Biochemist: Let's begin with the surface this antibody Fv covers. The target is a YokU family protein from Bacillaceae, and the binder sits on a patch built from strands, loops and one helix. Target sequence: MQCKWCNSVNAFDSLEPAYWELPDGTRAVEMKDVPSIKCPDCDMVYIEEDMIEKIETHLMLINTKNLGATFTFKEFMDQPTLLKKNYFALNENS
The starting heavy and light variable domains: VH: EVQLVESGGGLVQPGGSLRLSCAASGYTFTVYVMNWVRQAPGKGLEWVGWIIPSSGKATYAADFKRRFTFSLDTSKSTAYLQMNSLRAEDTAVYYCAKFAGPQISPYFYMDVWGQGTLVTVSS VL: DIQMTQSPSSLSASVGDRVTITCSASQDIGKDLNWYQQKPGKAPKVLIYFADRLQSGVPSRFSGSGSGTDFTLTISSLQPEDFATYYCQQDDKLPLTFGQGTKVEIK

Here is the predicted structure of the unmutated complex.
Amino acid sequence: MQCKWCNSVNAFDSLEPAYWELPDGTRAVEMKDVPSIKCPDCDMVYIEEDMIEKIETHLMLINTKNLGATFTFKEFMDQPTLLKKNYFALNENS
Amino acid sequence: EVQLVESGGGLVQPGGSLRLSCAASGYTFTVYVMNWVRQAPGKGLEWVGWIIPSSGKATYAADFKRRFTFSLDTSKSTAYLQMNSLRAEDTAVYYCAKFAGPQISPYFYMDVWGQGTLVTVSS
Amino acid sequence: DIQMTQSPSSLSASVGDRVTITCSASQDIGKDLNWYQQKPGKAPKVLIYFADRLQSGVPSRFSGSGSGTDFTLTISSLQPEDFATYYCQQDDKLPLTFGQGTKVEIK
């Protein structure tokens, strides 16, 4: 596929580690196995814009306290989202 | 604290050569792409190119790739810009600037810049 | 190469004014657009990345919007320290390119 940086036709889909700052600004995390594009001709790795927006939307919708400093893209996407029905799980009686 | 400090600017005659240095501190040098950007007096910003410190691979804007060469000394956390066959239009403040986040990052913007070093090419 | 065109080239405004600067790309760049502020004698400083994301430590009066070819930087209430030149810069493809700059002067 075509590399966005150098226009090489040798870029390919890859699963790569990526570093993300959490929306609250408190820490950076390593997300493993992120769907990415790698170019062997310019050595860059990047994430397509729609995937960036998907990840950032999900970051705003989940409780990140359940994640460590390092987790996979699958673990990240499997986190339950904060929907109206789910956002008060902490209010369950003890 | 993350810091970049350029040095090596000065006055040089047309056709001359000059090597600029960019000393990096406060972060893992080999993890972040290093950019060179210049600004002629009273003018806007112009990207010169970048170097990937982990591989040493450099990419240049077309106007510079025959006359300018990037290099690294990773033991000193320092990037270099070798400028040859200098012309009057190369007169500018030269900045080094690192990309935010590691090379494998979703965003590509220059979050830390050096103070710049002035190169004057004059007869 | 992707050409970045800013408008206006300069403007004068009073403290408290809402200031809007536009940036147009010569082709679709998605949201691969950054905004920098540069004060006289200083290096540029990033304000906004990915079209609309505010850099840590940047005052909330700054905001960005747009996608595709047309982008806007807004200062909701201009302050005396906002006297500077503002540049847009695309990171969609090489070479990285900057707009020509917009100088904001305080009346």
What does that patch look like?

Structural biologist: It has two characters. Trp5, Met44 and Tyr46 of the target form a greasy, aromatic area, with Tyr19, Trp20 and Ile52 nearby. Around it lie acidic residues: Asp43 on one side, and Glu49, Glu53 and Glu56 along the helix. The heavy chain covers mostly the greasy part, the light chain mostly the helix. Both the structures and the outcomes we discuss are computational predictions, not assay results. Binder residues carry H: or L: and are numbered sequentially along each chain.

Biochemist: Take L:R53W first. In the parent sequence, L:Arg53 packs against target Glu56 and forms a salt bridge with it. What does tryptophan do?

Structural biologist: Predicted binding is reduced, so the parent sequence stays. L:Trp53 still packs on Glu56, but the salt bridge is gone. The likely reason is that a neutral ring cannot replace a positive charge beside an acid.

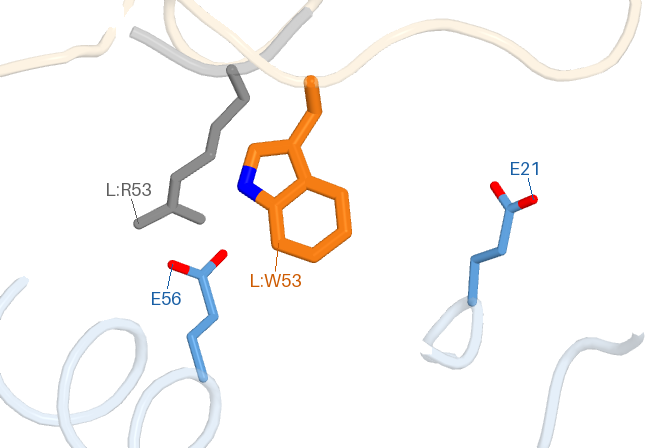
L:R53W near target Glu21 and Glu56, with the old side chain in gray, the new one in orange and target residues in blue. The close-ups each come from a single predicted structure, whose polar contacts are dashed; the text counts only contacts that most of the models share.

Biochemist: Next, H:I104V + H:P106M + L:F50R. H:Ile104 pairs with Tyr19 backbone to backbone and packs on Val45; H:Pro106 packs on Trp20 and Ile52; L:Phe50 covers Glu49, Ile52 and Glu53.

Structural biologist: This mutant ranks lower in the predictions, and nothing is carried forward. H:Met106 keeps its contacts and L:Arg50 gains a salt bridge with Glu56, but the backbone pairing with Tyr19 disappears. Losing that pairing and the aromatic cover may both matter; the three substitutions cannot be separated.

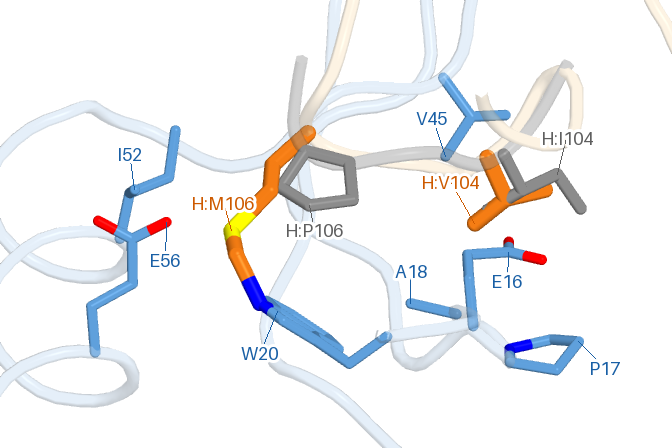
H:I104V and H:P106M near target residues including Pro17, Trp20, Val45 and Ile52.

Biochemist: Then H:Y107E + L:D92I + L:K93R. H:Tyr107 packs on Ile52 and Glu56 and hydrogen-bonds to Glu56. The two light-chain residues only graze Lys4.

Structural biologist: Predicted affinity is far lower, and the parent sequence is kept. The model finds no reliable placement for the mutant, so there are no new contacts to read. A plausible contributor is repulsion between H:Glu107 and target Glu56, both negative.

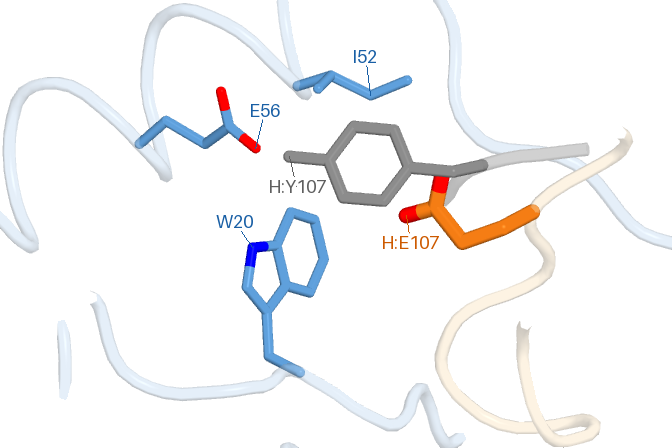
H:Y107E laid onto the earlier design's pose, near target Trp20, Ile52 and Glu56.

Biochemist: Now H:V31S + L:D32L. H:Val31 has no steady contact with the target. L:Asp32 forms a salt bridge with Lys4 but also sits close to Glu49, which has the same charge.

Structural biologist: This pair is predicted to boost binding by a large margin, and both substitutions enter the parent sequence. H:Ser31 still touches nothing steadily, and L:Leu32 makes only slight contact with Lys4 and Glu49. Relief from the repulsion at Glu49 could outweigh the lost salt bridge, though the pair was not split.

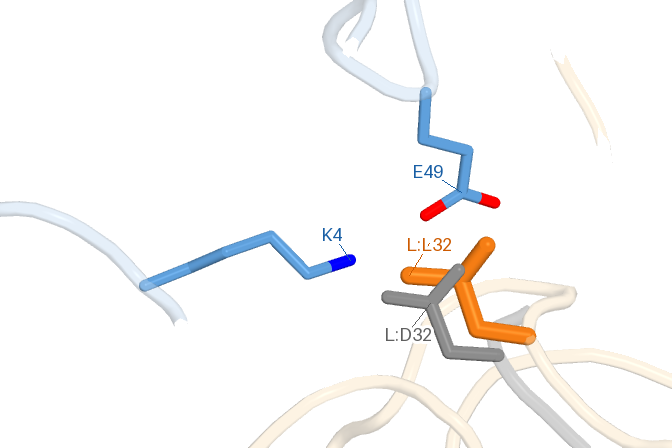
L:D32L near target Lys4 and Glu49.

Biochemist: On that new parent sequence, H:S55I + H:P106R + L:F50L. H:Ser55 hydrogen-bonds to Asp43, H:Pro106 packs on Trp20 and Ile52, and L:Phe50 lies over Glu49, Ile52 and Glu53.

Structural biologist: The mutant is expected to reduce affinity severely, so all three are dropped. Its predicted pose is too uncertain to show what replaces the old contacts. One possible factor is H:Ile55, which cannot make the hydrogen bond to Asp43, but no single substitution can be blamed.

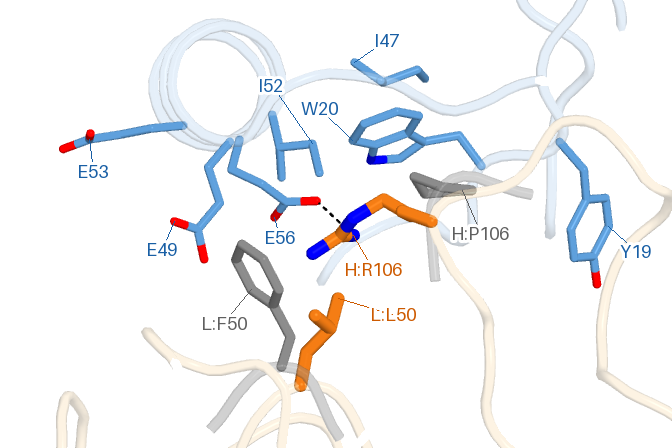
H:P106R and L:F50L near target residues including Trp20, Glu49, Ile52 and Glu56.

Biochemist: H:Y107H, by itself. H:Tyr107 now packs on Ile52 and hydrogen-bonds to Glu56.

Structural biologist: Predicted binding is improved, and H:His107 joins the parent sequence. It gives up the Ile52 contact but keeps the hydrogen bond and packs on Glu56, while L:Arg53 gains a salt bridge with Glu53. Histidine is polar and can carry positive charge, which plausibly suits this acidic spot.

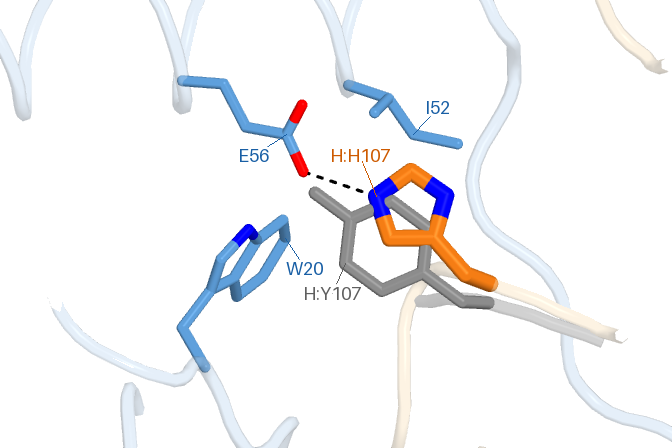
H:Y107H near target Trp20, Ile52 and Glu56.

Biochemist: H:F108I + L:G30L + L:D92S. H:Phe108 packs on Trp5, Met44 and Tyr46; L:Gly30 brushes Glu49, and L:Asp92 brushes Lys4 and Trp5.

Structural biologist: This one ranks far lower by prediction, and the parent sequence stands. H:Ile108 keeps only Trp5. L:Leu30 packs on Glu49, but L:Lys31 loses its backbone hydrogen bond to that residue, and L:Arg53 loses its salt bridge with Glu53. The smaller, non-aromatic side chain at H:108 probably contributes, alongside the light-chain losses.

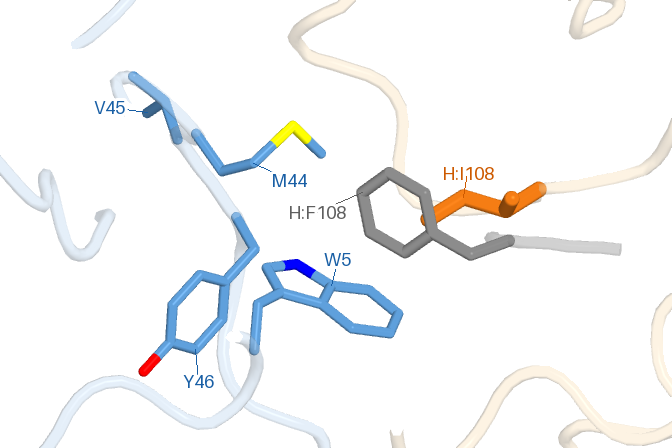
H:F108I near target Trp5, Met44, Val45 and Tyr46.

Biochemist: H:F108D + L:K31N. The same phenylalanine, plus L:Lys31, which makes a backbone hydrogen bond to Glu49 and a salt bridge with Glu53.

Structural biologist: Computed affinity falls steeply, and neither substitution is kept. The predicted complex is too unsure to assign new contacts. Aspartate is a poor chemical match for a greasy pocket, and asparagine lacks the charge to pair with Glu53; either could be responsible.

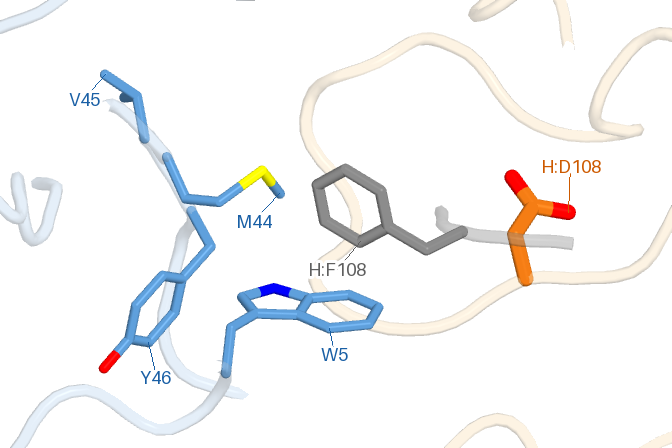
H:F108D near target Trp5, Met44, Val45 and Tyr46.

Biochemist: H:I52E + H:I104L + L:G30V. H:Ile52 packs on Asp43 and Met44, H:Ile104 packs on Pro17 and Tyr19 and pairs with the Tyr19 backbone, and L:Gly30 brushes Glu49.

Structural biologist: Binding is predicted to diminish greatly; the parent sequence is unchanged. H:Glu52 now faces target Asp43, like charge against like. H:Leu104 keeps its contacts and adds Val45, whereas L:Val30 packs on Glu49 as L:Lys31 loses its backbone hydrogen bond there. The charge clash is a reasonable suspect, not a proven one.

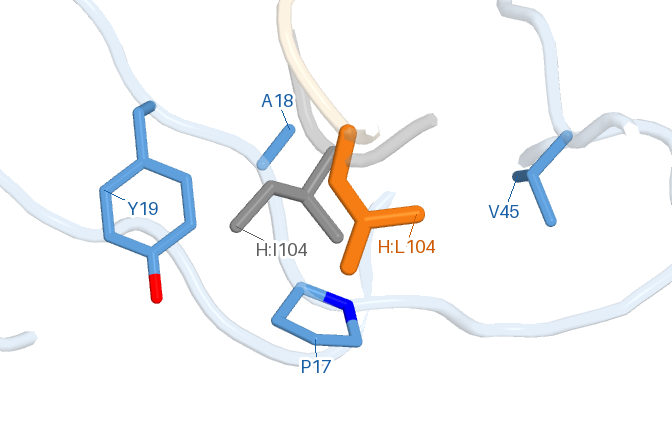
H:I104L near target Pro17, Ala18, Tyr19 and Val45.

Biochemist: L:I29L + L:F50R. L:Ile29 barely reaches Glu49, while L:Phe50 packs on Glu49, Ile52 and Glu53.

Structural biologist: A much lower predicted rank, so both are discarded. L:Arg50 only grazes Ile52 and Glu53, and both L:Lys31 contacts and the H:His107 hydrogen bond to Glu56 vanish. Opposite charge alone evidently does not make up for the lost aromatic packing in this model.

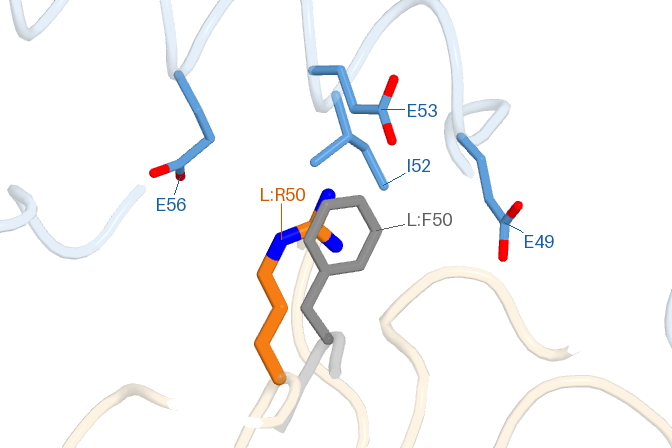
L:F50R near target Glu49, Ile52, Glu53 and Glu56.

Biochemist: H:K57R + L:D92E. H:Lys57 hydrogen-bonds to the backbone of Asp41, packs on Cys42 and Asp43, and forms a salt bridge with Asp43. L:Asp92 hardly touches Lys4 and Trp5.

Structural biologist: Predicted binding is essentially unchanged, and the parent sequence is retained. H:Arg57 keeps both the hydrogen bond and the salt bridge, and L:Glu92 stays marginal. Each swap preserves charge, which probably explains the flat result.

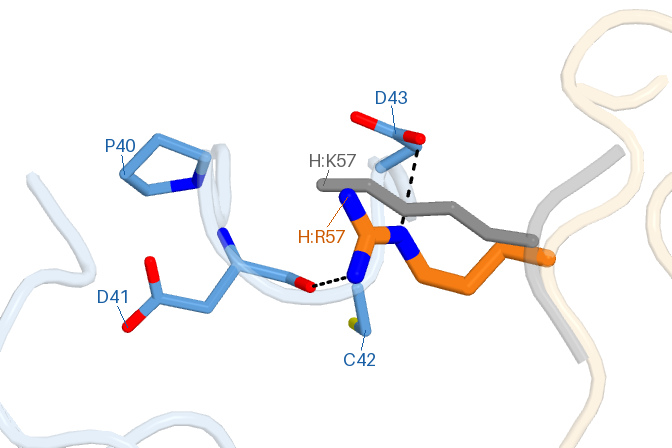
H:K57R near target Pro40, Asp41, Cys42 and Asp43.

Biochemist: H:F108I again, this time alone. The phenylalanine still packs on Trp5, Met44 and Tyr46.

Structural biologist: It is expected to reduce affinity strongly, and phenylalanine stays. H:Ile108 holds only Trp5; H:Val33 also loses Met44, and L:Arg53 loses its salt bridge with Glu53. Here the drop does belong to one substitution, and the likely reason is lost aromatic bulk.

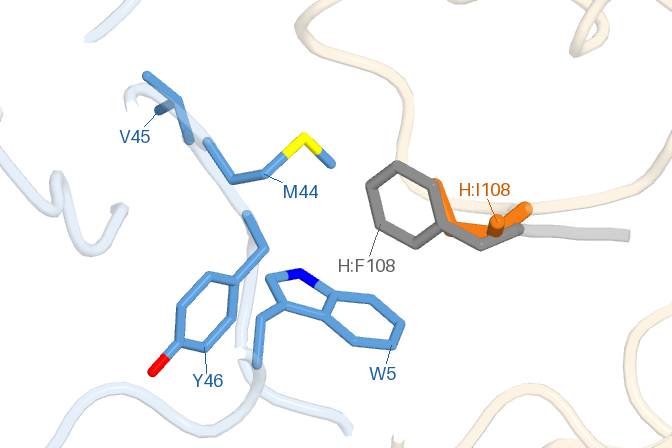
H:F108I, as a single substitution, near target Trp5, Met44, Val45 and Tyr46.

Biochemist: H:I104L alone as well? H:Ile104 packs on Pro17 and Tyr19 and pairs with the Tyr19 backbone.

Structural biologist: No real change in predicted affinity, so isoleucine remains. H:Leu104 keeps all of that and adds Val45. The two side chains are similarly sized and greasy, so this is unsurprising. It also makes H:I104L an unlikely main cause of the earlier loss alongside H:I52E and L:G30V.

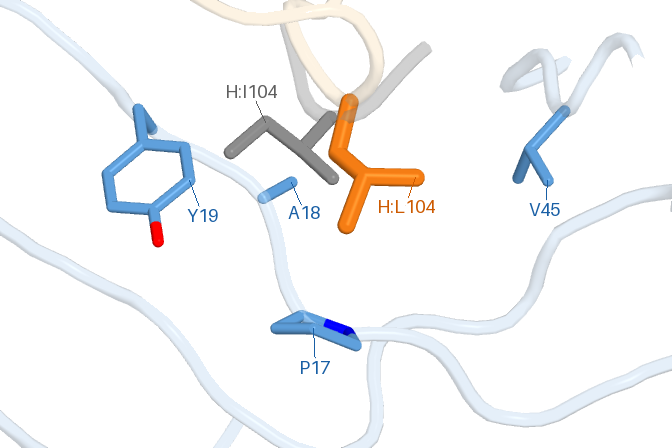
H:I104L, as a single substitution, near target Pro17, Ala18, Tyr19 and Val45.

Biochemist: H:Q103A + L:L94A. H:Gln103 barely meets Asp43 and Val45; L:Leu94 packs on Trp5.

Structural biologist: The mutant ranks about level with the parent sequence, which is kept. H:Ala103 has no steady contact. L:Ala94 still packs on Trp5 and pairs with the Lys4 backbone, while L:Asp91 loses its own backbone hydrogen bond to Lys4. That exchange may balance out.

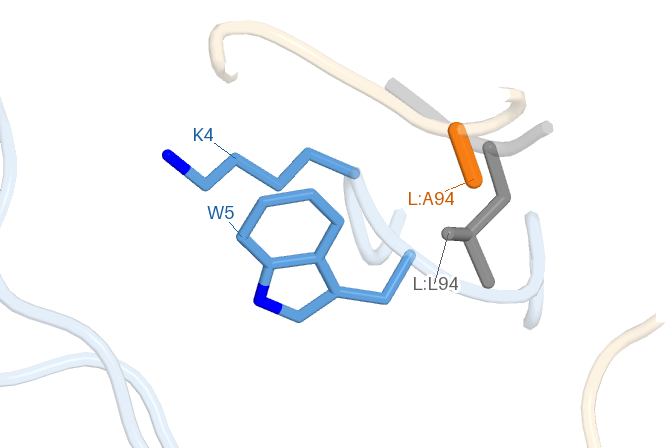
L:L94A near target Lys4 and Trp5.

Biochemist: H:P106R + L:F50V. H:Pro106 packs on Trp20 and Ile52, and L:Phe50 on Glu49, Ile52 and Glu53.

Structural biologist: Predicted binding is sharply reduced, and both originals stay. No trustworthy arrangement emerges, so the contacts cannot explain the result. Valine's smaller, non-aromatic side chain could be part of it, but so could the arginine.

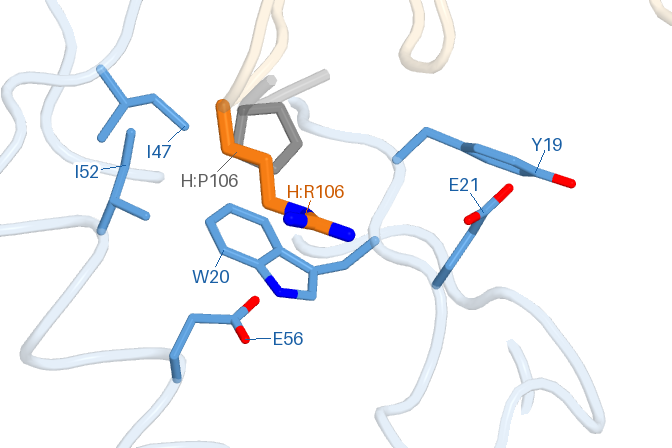
H:P106R near target residues including Tyr19, Trp20, Ile52 and Glu56.

Biochemist: H:Q103W + H:S105L + H:H107W. H:His107 hydrogen-bonds to Glu56 and packs on it; H:Gln103 and H:Ser105 make only slight contact.

Structural biologist: Affinity is predicted to be lower, and the parent sequence holds. H:Trp107 packs on Trp20, Ile52 and Glu56, but the hydrogen bond to Glu56 is lost, as is the backbone pairing of H:Ile104 with Tyr19. More greasy contact seems not to repay those polar losses.

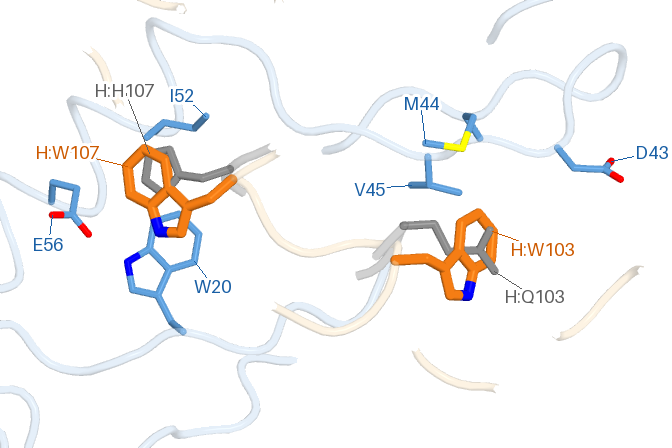
H:H107W and H:Q103W near target residues including Trp20, Asp43, Ile52 and Glu56.

Biochemist: H:Y32D + H:I52N + H:P102G. H:Ile52 packs on Asp43 and Met44; H:Tyr32 and H:Pro102 have no steady contact in this parent sequence.

Structural biologist: Predicted binding is improved, and all three are carried forward. H:Asn52 hydrogen-bonds to the backbone of Asp43, and H:Ser55 now packs on Asp43. A polar, uncharged side chain plausibly fits there, but the gain belongs to the trio, since H:Asp32 and H:Gly102 still touch nothing steadily.

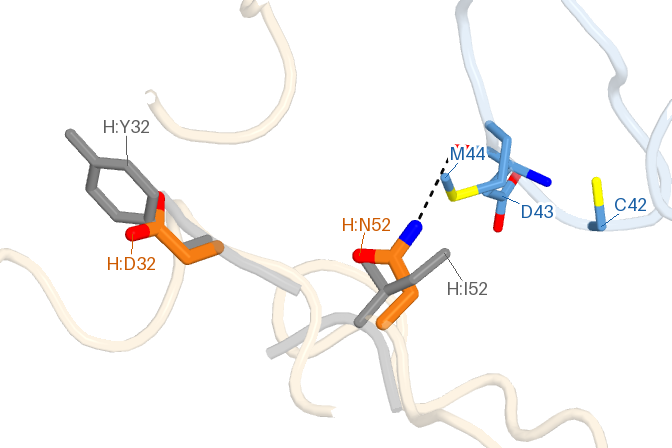
H:I52N and H:Y32D near target Cys42, Asp43 and Met44.

Biochemist: So which sequence ends up on top?

Structural biologist: That last mutant, which is predicted to bind far better than the starting design. It carries H:V31S, H:Y32D, H:I52N, H:P102G, H:Y107H and L:D32L. Best-ranked sequence: VH: EVQLVESGGGLVQPGGSLRLSCAASGYTFTSDVMNWVRQAPGKGLEWVGWINPSSGKATYAADFKRRFTFSLDTSKSTAYLQMNSLRAEDTAVYYCAKFAGGQISPHFYMDVWGQGTLVTVSS VL: DIQMTQSPSSLSASVGDRVTITCSASQDIGKLLNWYQQKPGKAPKVLIYFADRLQSGVPSRFSGSGSGTDFTLTISSLQPEDFATYYCQQDDKLPLTFGQGTKVEIK

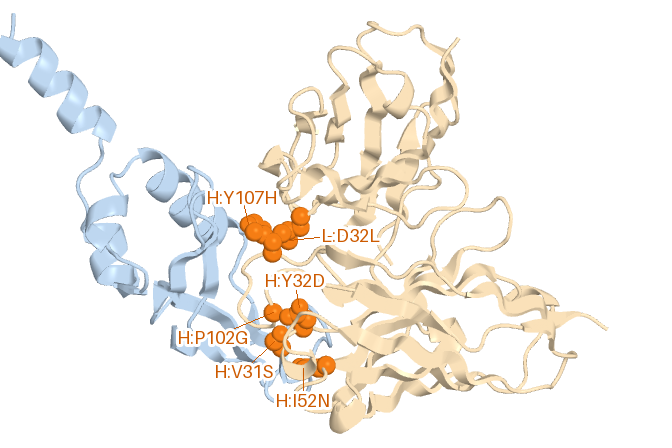
The whole final complex, target pale blue and binder pale orange, with the side chains that differ from the start as orange spheres.

Biochemist: What does this target want from a binder?

Structural biologist: The predictions favor an aromatic anchor at H:108, where phenylalanine fills the area around Trp5, Met44 and Tyr46; isoleucine alone costs a great deal. At H:104, isoleucine and leucine serve equally.

Biochemist: And around the acids?

Structural biologist: They favor positive or hydrogen-bonding side chains: arginine at L:53, lysine or arginine at H:57, and histidine at H:107 facing Glu56. Keeping lysine at L:31 looks sensible, though it was changed only alongside H:F108D. Near Asp43, asparagine at H:52 appears in a favored trio, and glutamate in a disfavored one. Avoid adding negative charge beside these acids; removing it at L:32 came with a large predicted gain, shared with H:V31S.

Biochemist: Which lessons are least certain?

Structural biologist: L:Phe50 and H:Pro106. Every mutant that changes either ranks lower, but neither was changed alone, so keeping both is the cautious choice. L:94 seems tolerant, since alanine there, paired with H:Q103A, makes no predicted difference.